The target is a bacterial DUF86 domain-containing protein.

Target sequence: MEKKDVKHLRNMLEGAKDGVGFSKNRTRTDLDGDRQLTLSLLKSLEMIGMAAARVSKTCQNGCEPIPWKQVIEMKQQVVHTYWEIDRDWVWDRITRDLPPLIEALENVLASEGD

Starting minibinder sequence: SLTVNGMTLKELYYKSSDDQDASVDLLDDIEEFIDKADDSEAKDKKVAQKAFKAQKAFVKGYNKFMDNFAVAVYDLNN

A model of the two together, with the target as the first chain:
Amino acid sequence: MEKKDVKHLRNMLEGAKDGVGFSKNRTRTDLDGDRQLTLSLLKSLEMIGMAAARVSKTCQNGCEPIPWKQVIEMKQQVVHTYWEIDRDWVWDRITRDLPPLIEALENVLASEGD
Amino acid sequence: SLTVNGMTLKELYYKSSDDQDASVDLLDDIEEFIDKADDSEAKDKKVAQKAFKAQKAFVKGYNKFMDNFAVAVYDLNN
Repeated sequence: MEKKDVKHLRNMLEGAKDGVGFSKNRTRTDLDGDRQLTLSLLKSLEMIGMAAARVSKTCQNGCEPIPWKQVIEMKQQVVHTYWEIDRDWVWDRITRDLPPLIEALENVLASEGD
Repeated sequence: SLTVNGMTLKELYYKSSDDQDASVDLLDDIEEFIDKADDSEAKDKKVAQKAFKAQKAFVKGYNKFMDNFAVAVYDLNN
């Protein structure tokens, strides 16, 4: 696995952990009244998508548990959400998609030491 | 809707987002050059190291610009 792929995988993991961390002990309803929380979650998703787009195709093919097309598309989806907010979409990405992504990224990065 | 060079504000935002991606791509390419350069490329490596430092600072500044633009767009729509 190339050095640049490891960097971007680590950036994806950092963004995913931040997003889950910001949502800890929160509810979907909190997004309706908390501008800073909502913007922090959007930023986390954007960072993940930006990093994912820069992981080489070879590395993506070797990390099949990660839904690369969906994750890469998140930056563009976040860009649309700044123009027409969809707090349900944001919440679902954070609470449903990020925990399994973290697990997959941790597994990939742990095998890097082998 | 008002346009500049055929672009609405939304299209300017999308363009800015694409340029952010390109600025990071260039930073990655310069870093890879530095990593692959050996002693036979010592002059080019030194130039690339200077370019990397400058481009890294540019990317950091561009990220801040994009954060501010995104917040302003969010506030416009919410």

All structures and binding effects described here are computed predictions, not experimental measurements.

The first trial puts valine in place of Leu76, a residue on the binder's second helix that only grazes the target's Trp83. Predicted binding is essentially unchanged, and the starting design remains the baseline. Val76 makes no steady contact. Hydrogen bonds to the target backbone shift from the binder's Asn77 to Asn78, and its Tyr14 replaces Leu9 against Trp83, so gains and losses may cancel.

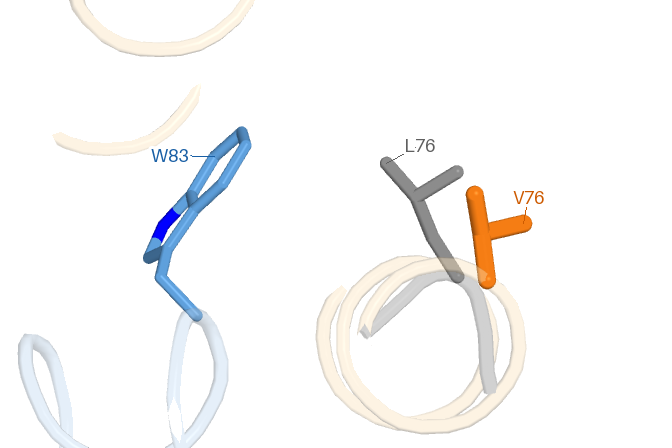
Valine in place of Leu76 near target Trp83, with the old side chain gray, the new one orange and the target blue. Each close-up shows one of several predicted models, with close polar atoms joined by dashes; the discussion ignores those that don't recur across predictions.

Next comes alanine in place of Val24, which lies on the binder's first helix against the target's Arg54. The modelled interaction holds about level, and the substitution is not kept. Alanine still reaches Arg54, suggesting that valine's extra methyl groups add little.

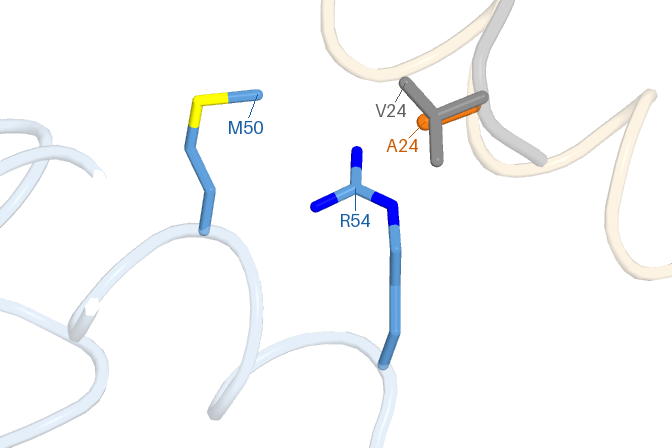
Alanine in place of Val24, beside target Met50 and Arg54.

On the second helix, methionine goes in place of Asp75, which forms a salt bridge with the target's Arg35. Predicted binding is weaker. Methionine rests against the arginine but cannot pair with its charge. The binder's Tyr74 also loses its hydrogen bond to target Arg87, and a new backbone bond from binder Asn78 to Arg35 apparently fails to compensate.

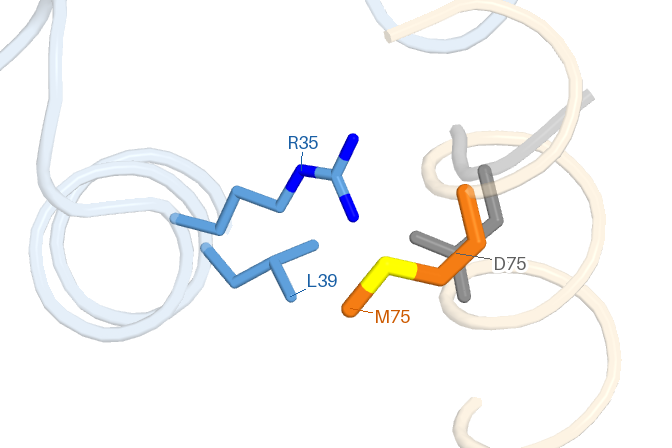
Methionine in place of Asp75, with target Arg35 and Leu39.

The fourth trial has asparagine in place of Tyr13, a first-helix residue that leans on the target's Val79 and Trp83. The modelled interaction gets stronger, and this becomes the baseline. Asn13 gives up Val79 but stays against Trp83 and adds a hydrogen bond to it. A compact polar partner may suit that indole better than a second bulky ring, even though the binder's Asp67 now sits near the like-charged target Glu46.

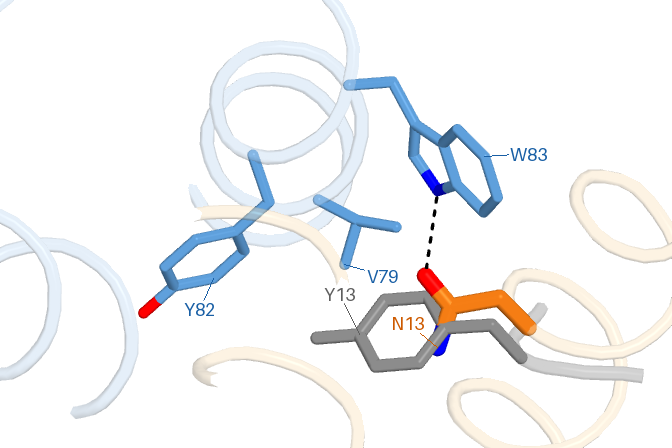
Asparagine in place of Tyr13, with target Val79, Tyr82 and Trp83.

Leucine is then tried in place of Val24, again at the contact with target Arg54. Predicted binding is stronger, so Leu24 joins Asn13 in the baseline. Its partner is still Arg54, and the contacts alone do not explain the gain. Leucine's longer reach may cover the aliphatic stem of the arginine better than valine or alanine can.

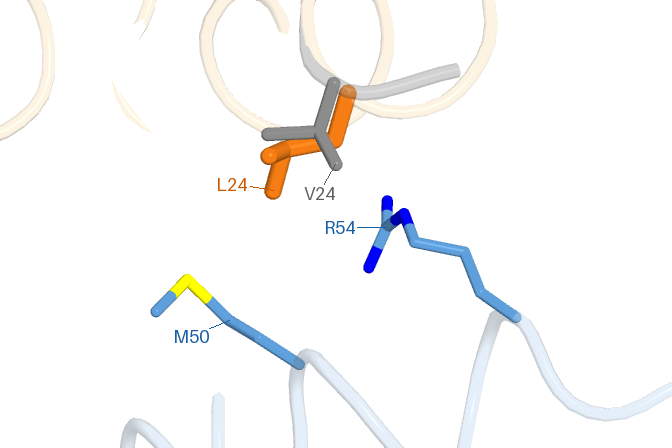
Leucine in place of Val24, beside target Met50 and Arg54.

One helical turn away, tyrosine goes in place of Asp21, which forms salt bridges with both Arg54 and Lys75 of the target. This makes the modelled interaction weaker. The ring lies against target Met50, Ala53 and Lys75, but both bridges are gone. The binder's Asp25 also lets go of Arg54, while its Asp28 switches to that arginine from target Lys7. The new packing seems a poor exchange for an organized charge network.

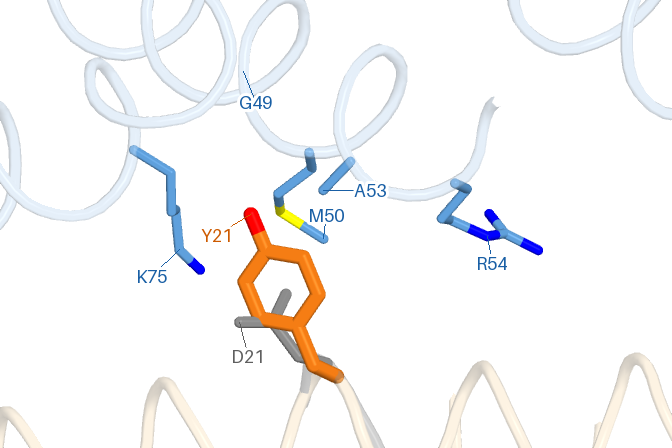
Tyrosine in place of Asp21, among target Met50, Ala53, Arg54 and Lys75.

The next substitution is threonine in place of Val73, which sits on the second helix against the target's Tyr82 and Trp83. There is no appreciable change in predicted binding, and the baseline keeps valine. Threonine touches the same rings, probably because it has nearly the same branched shape.

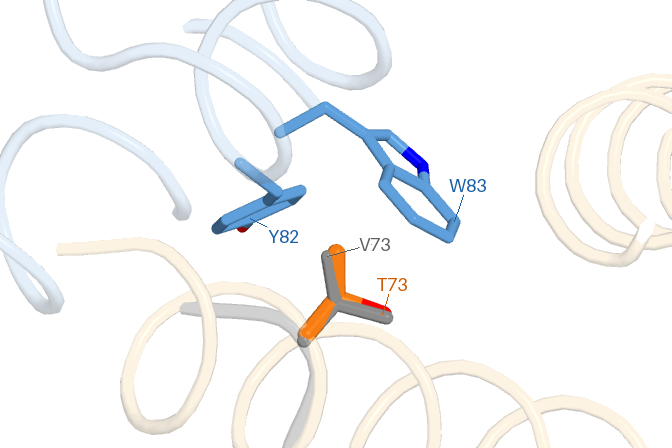
Threonine in place of Val73, against target Tyr82 and Trp83.

On the same helix, isoleucine goes in place of Ala70, another neighbor of target Tyr82. The modelled interaction gets weaker. Ile70 still meets the tyrosine, but the binder's terminal Asn78 loses touch with target Ile85. The larger side chain may act as a wedge, disturbing how the end of the helix settles.

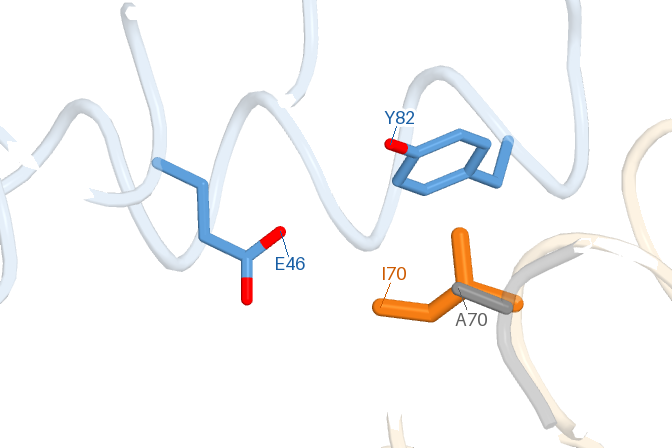
Isoleucine in place of Ala70, with target Glu46 and Tyr82.

The ninth trial combines threonine in place of Val73 with glutamine in place of Asn78. The valine contacts target Tyr82 and Trp83, and the asparagine, just beyond the second helix, contacts target Ile85. Predicted binding is stronger, and both substitutions enter the baseline. Thr73 keeps its aromatic partners, while Gln78 trades Ile85 for a hydrogen bond to target Arg87. Since threonine alone makes little difference, the longer amide is the likely source of the gain, though the two could cooperate.

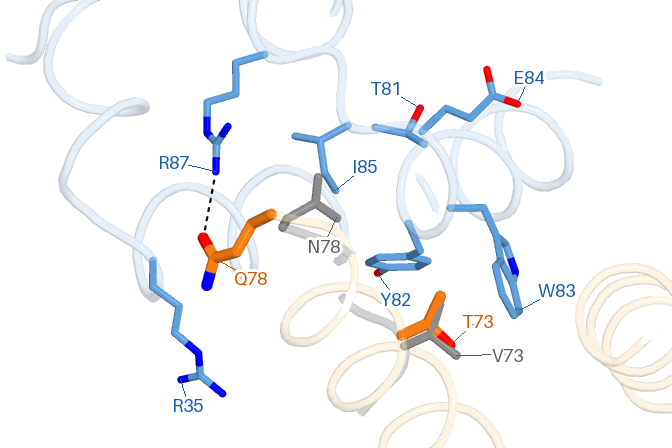
Glutamine in place of Asn78 and threonine in place of Val73, with target residues including Tyr82, Trp83, Ile85 and Arg87.

Back on the first helix, alanine goes in place of Ser17 and asparagine in place of Gln20. Both original side chains hydrogen-bond to the target's Lys75. Together the substitutions leave the modelled interaction weaker. Ala17 retains only the backbone bond, Asn20 scarcely reaches target Met50 and Lys75, and the binder's Tyr14 loses its hydrogen bond to target His80. Stripping the lysine of polar partners is a plausible cause, but the two effects cannot be separated.

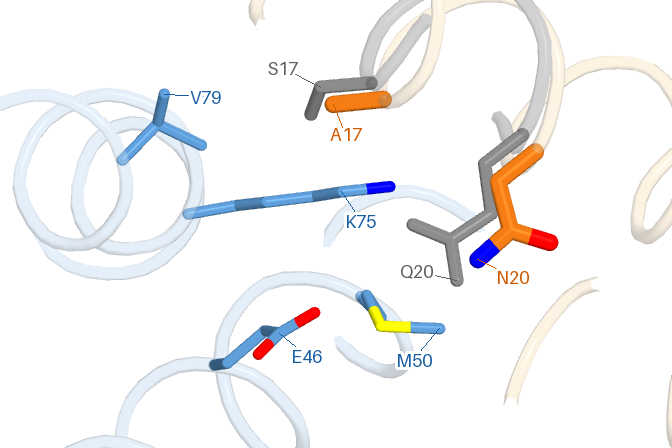
Alanine in place of Ser17 and asparagine in place of Gln20, with target Glu46, Met50, Lys75 and Val79.

Arginine is next, in place of Leu24, the residue lying along target Arg54. Predicted binding is far weaker. Arg24 contacts target Met50 instead, and it probably pays twice, by giving up leucine's nonpolar fit and by bringing a positive charge close to another.

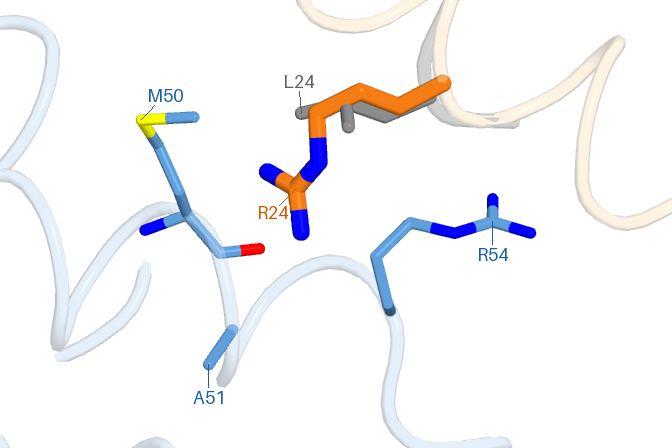
Arginine in place of Leu24, near target Met50, Ala51 and Arg54.

Farther along the first helix, arginine goes in place of Asp28, which touches the target's Lys4, forms a salt bridge with its Lys7 and hydrogen-bonds to its His8. The modelled interaction gets much weaker. The binder can no longer be placed reliably, so new contacts cannot be assigned. Charge reversal facing this basic patch is the likely trouble.

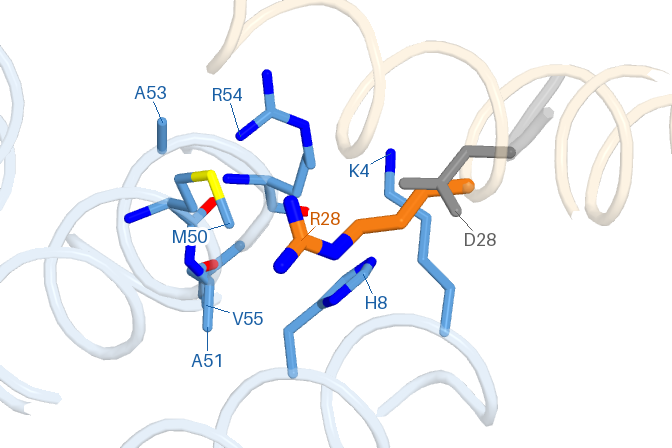
Arginine in place of Asp28, laid onto the baseline pose near target Lys4, His8 and Arg54.

The thirteenth trial puts isoleucine in place of Asn77, which rests against target Trp83 at the end of the second helix and hydrogen-bonds to the backbone of target Tyr82. Predicted binding comes out far weaker, with no dependable arrangement of the complex. Isoleucine's side chain cannot make that bond, and its branched bulk may fit poorly so close to the target's main chain.

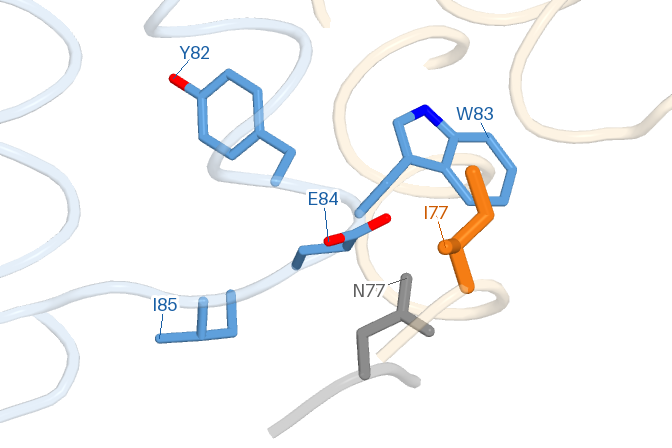
Isoleucine in place of Asn77, overlaid on the baseline pose with target Tyr82, Trp83, Glu84 and Ile85.

Alanine then goes in place of Asp75, the salt-bridge partner of target Arg35. The result is a much weaker modelled interaction, and the binder's position becomes uncertain. Methionine and alanine both remove the carboxylate and both lose ground, which points to the charge pair as what matters here.

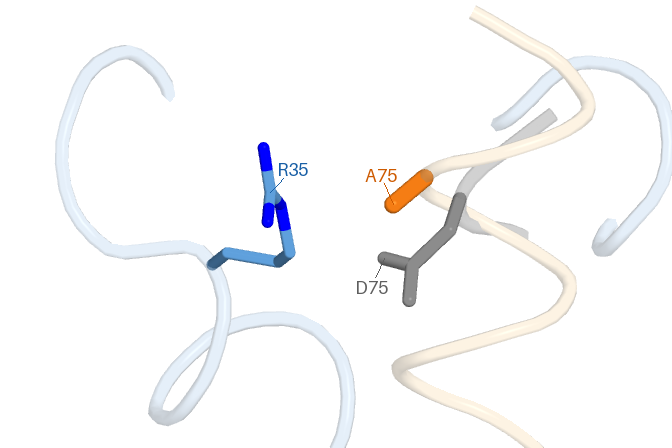
Alanine in place of Asp75, with target Arg35.

Another trial spans both helices, with leucine in place of Asp28 and arginine in place of Asp67. Asp28 engages target Lys4, Lys7 and His8, while Asp67 pairs with target Lys43 close to target Glu46. Predicted binding is far weaker, and no trustworthy binding geometry emerges. Any relief of repulsion from Glu46 is presumably outweighed by removing the salt bridges, though neither substitution can be blamed individually.

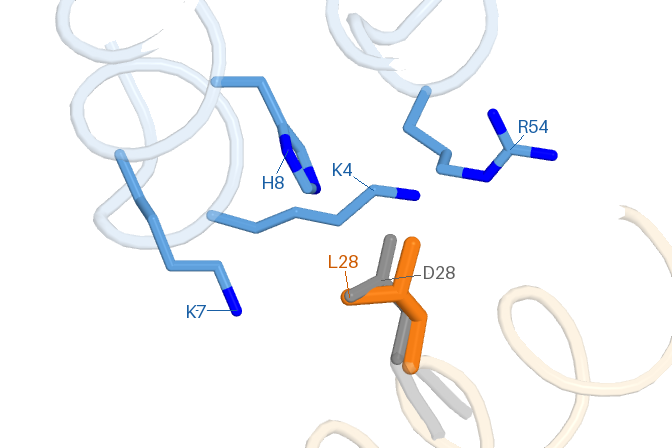
Leucine in place of Asp28, laid onto the baseline pose with target Lys4, Lys7, His8 and Arg54.

Within the first helix, methionine in place of Leu9 is paired with isoleucine in place of Leu24. These leucines touch the target's Trp83 and Arg54, respectively. The modelled interaction gets weaker. Both new residues keep those partners, although binder Tyr14 loses its hydrogen bond to target His80. Altered shape may shift the helix slightly, but the contacts do not reveal which substitution is responsible.

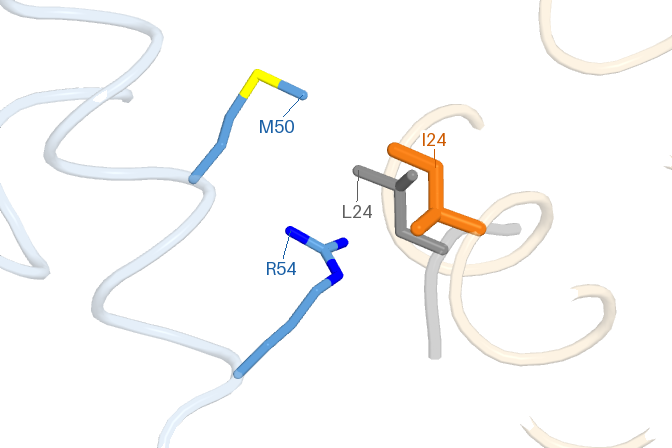
Isoleucine in place of Leu24, beside target Met50 and Arg54.

Isoleucine is also tried in place of Leu26, a first-helix residue with no persistent target contact. Predicted binding stays about the same, and the baseline stands. Ile26 makes no lasting contact either, as one might expect of a conservative change away from the interface.

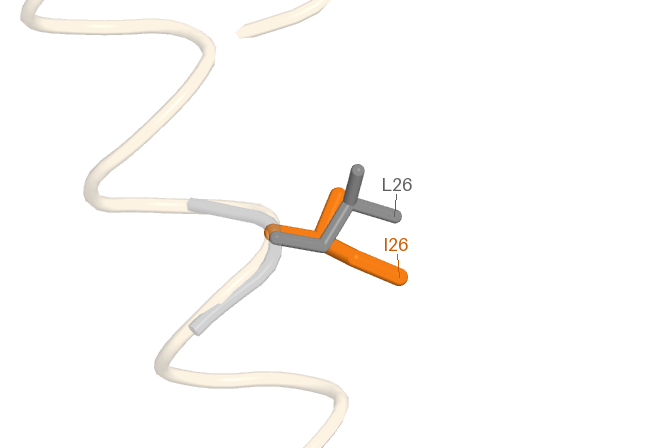
Isoleucine in place of Leu26, with no target residue near enough to draw.

Near the start of that helix, leucine goes in place of Lys10, which lies against target Trp83 and, in this baseline, forms a salt bridge with target Glu84. The modelled interaction becomes far weaker, leaving the binder without a well-defined placement. Lysine probably does two jobs, offering its hydrocarbon stem to the ring and its charged tip to the glutamate, and leucine could at best do the first.

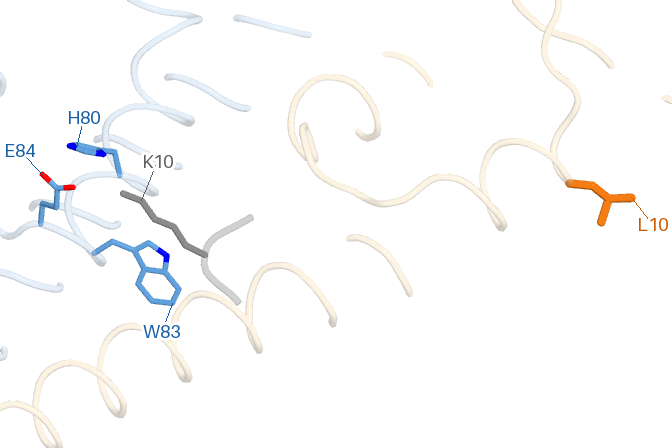
Leucine in place of Lys10, overlaid on the baseline pose with target His80, Trp83 and Glu84.

The best design is therefore the one from the ninth trial, with asparagine in place of Tyr13, leucine in place of Val24, threonine in place of Val73 and glutamine in place of Asn78. Its predicted binding is far stronger than that of the starting design, and its interface is modelled with confidence.

Final sequence: SLTVNGMTLKELNYKSSDDQDASLDLLDDIEEFIDKADDSEAKDKKVAQKAFKAQKAFVKGYNKFMDNFAVATYDLNQ

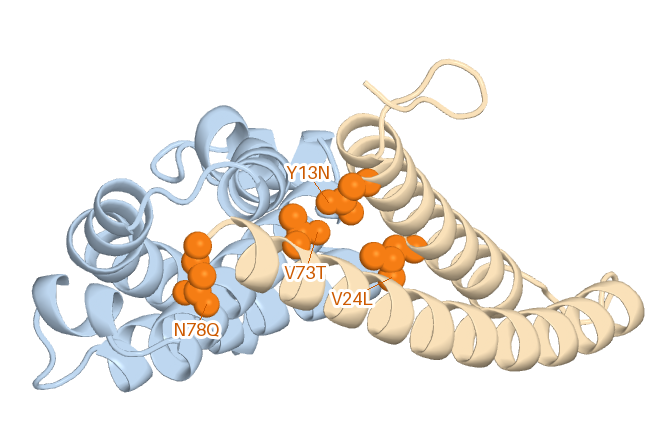
The whole final complex, with the target pale blue, the binder pale orange and the side chains that differ from the start as orange spheres.

Against this target, the predictions favor a binder that meets basic residues with well-placed carboxylates: Asp21 and Asp25 at target Arg54, Asp28 and Glu31 at target Lys7, Asp67 at target Lys43, and Asp75 at target Arg35. The single-substitution evidence is at binder positions 21, 28 and 75. Within that charged surface, leucine is the preferred residue tried at position 24, while the binder's Ser17 and Gln20 supply hydrogen bonds to target Lys75.

Around the target's Tyr82 and Trp83, the models favor close packing combined with specific polar bonds. On the binder, that means lysine at 10, asparagine at 13 and 77, a small residue at 70, and valine or threonine at 73. Tyr74, never varied, lies against a largely nonpolar patch that includes target Leu39, Leu42 and Ile85, and it shares target Arg87 with the binder's Gln78.

The predictions argue against positive charge at binder positions 24 and 28, extra bulk at 70, and above all the exchange of a salt bridge or a hydrogen bond to the target backbone for a merely hydrophobic side chain.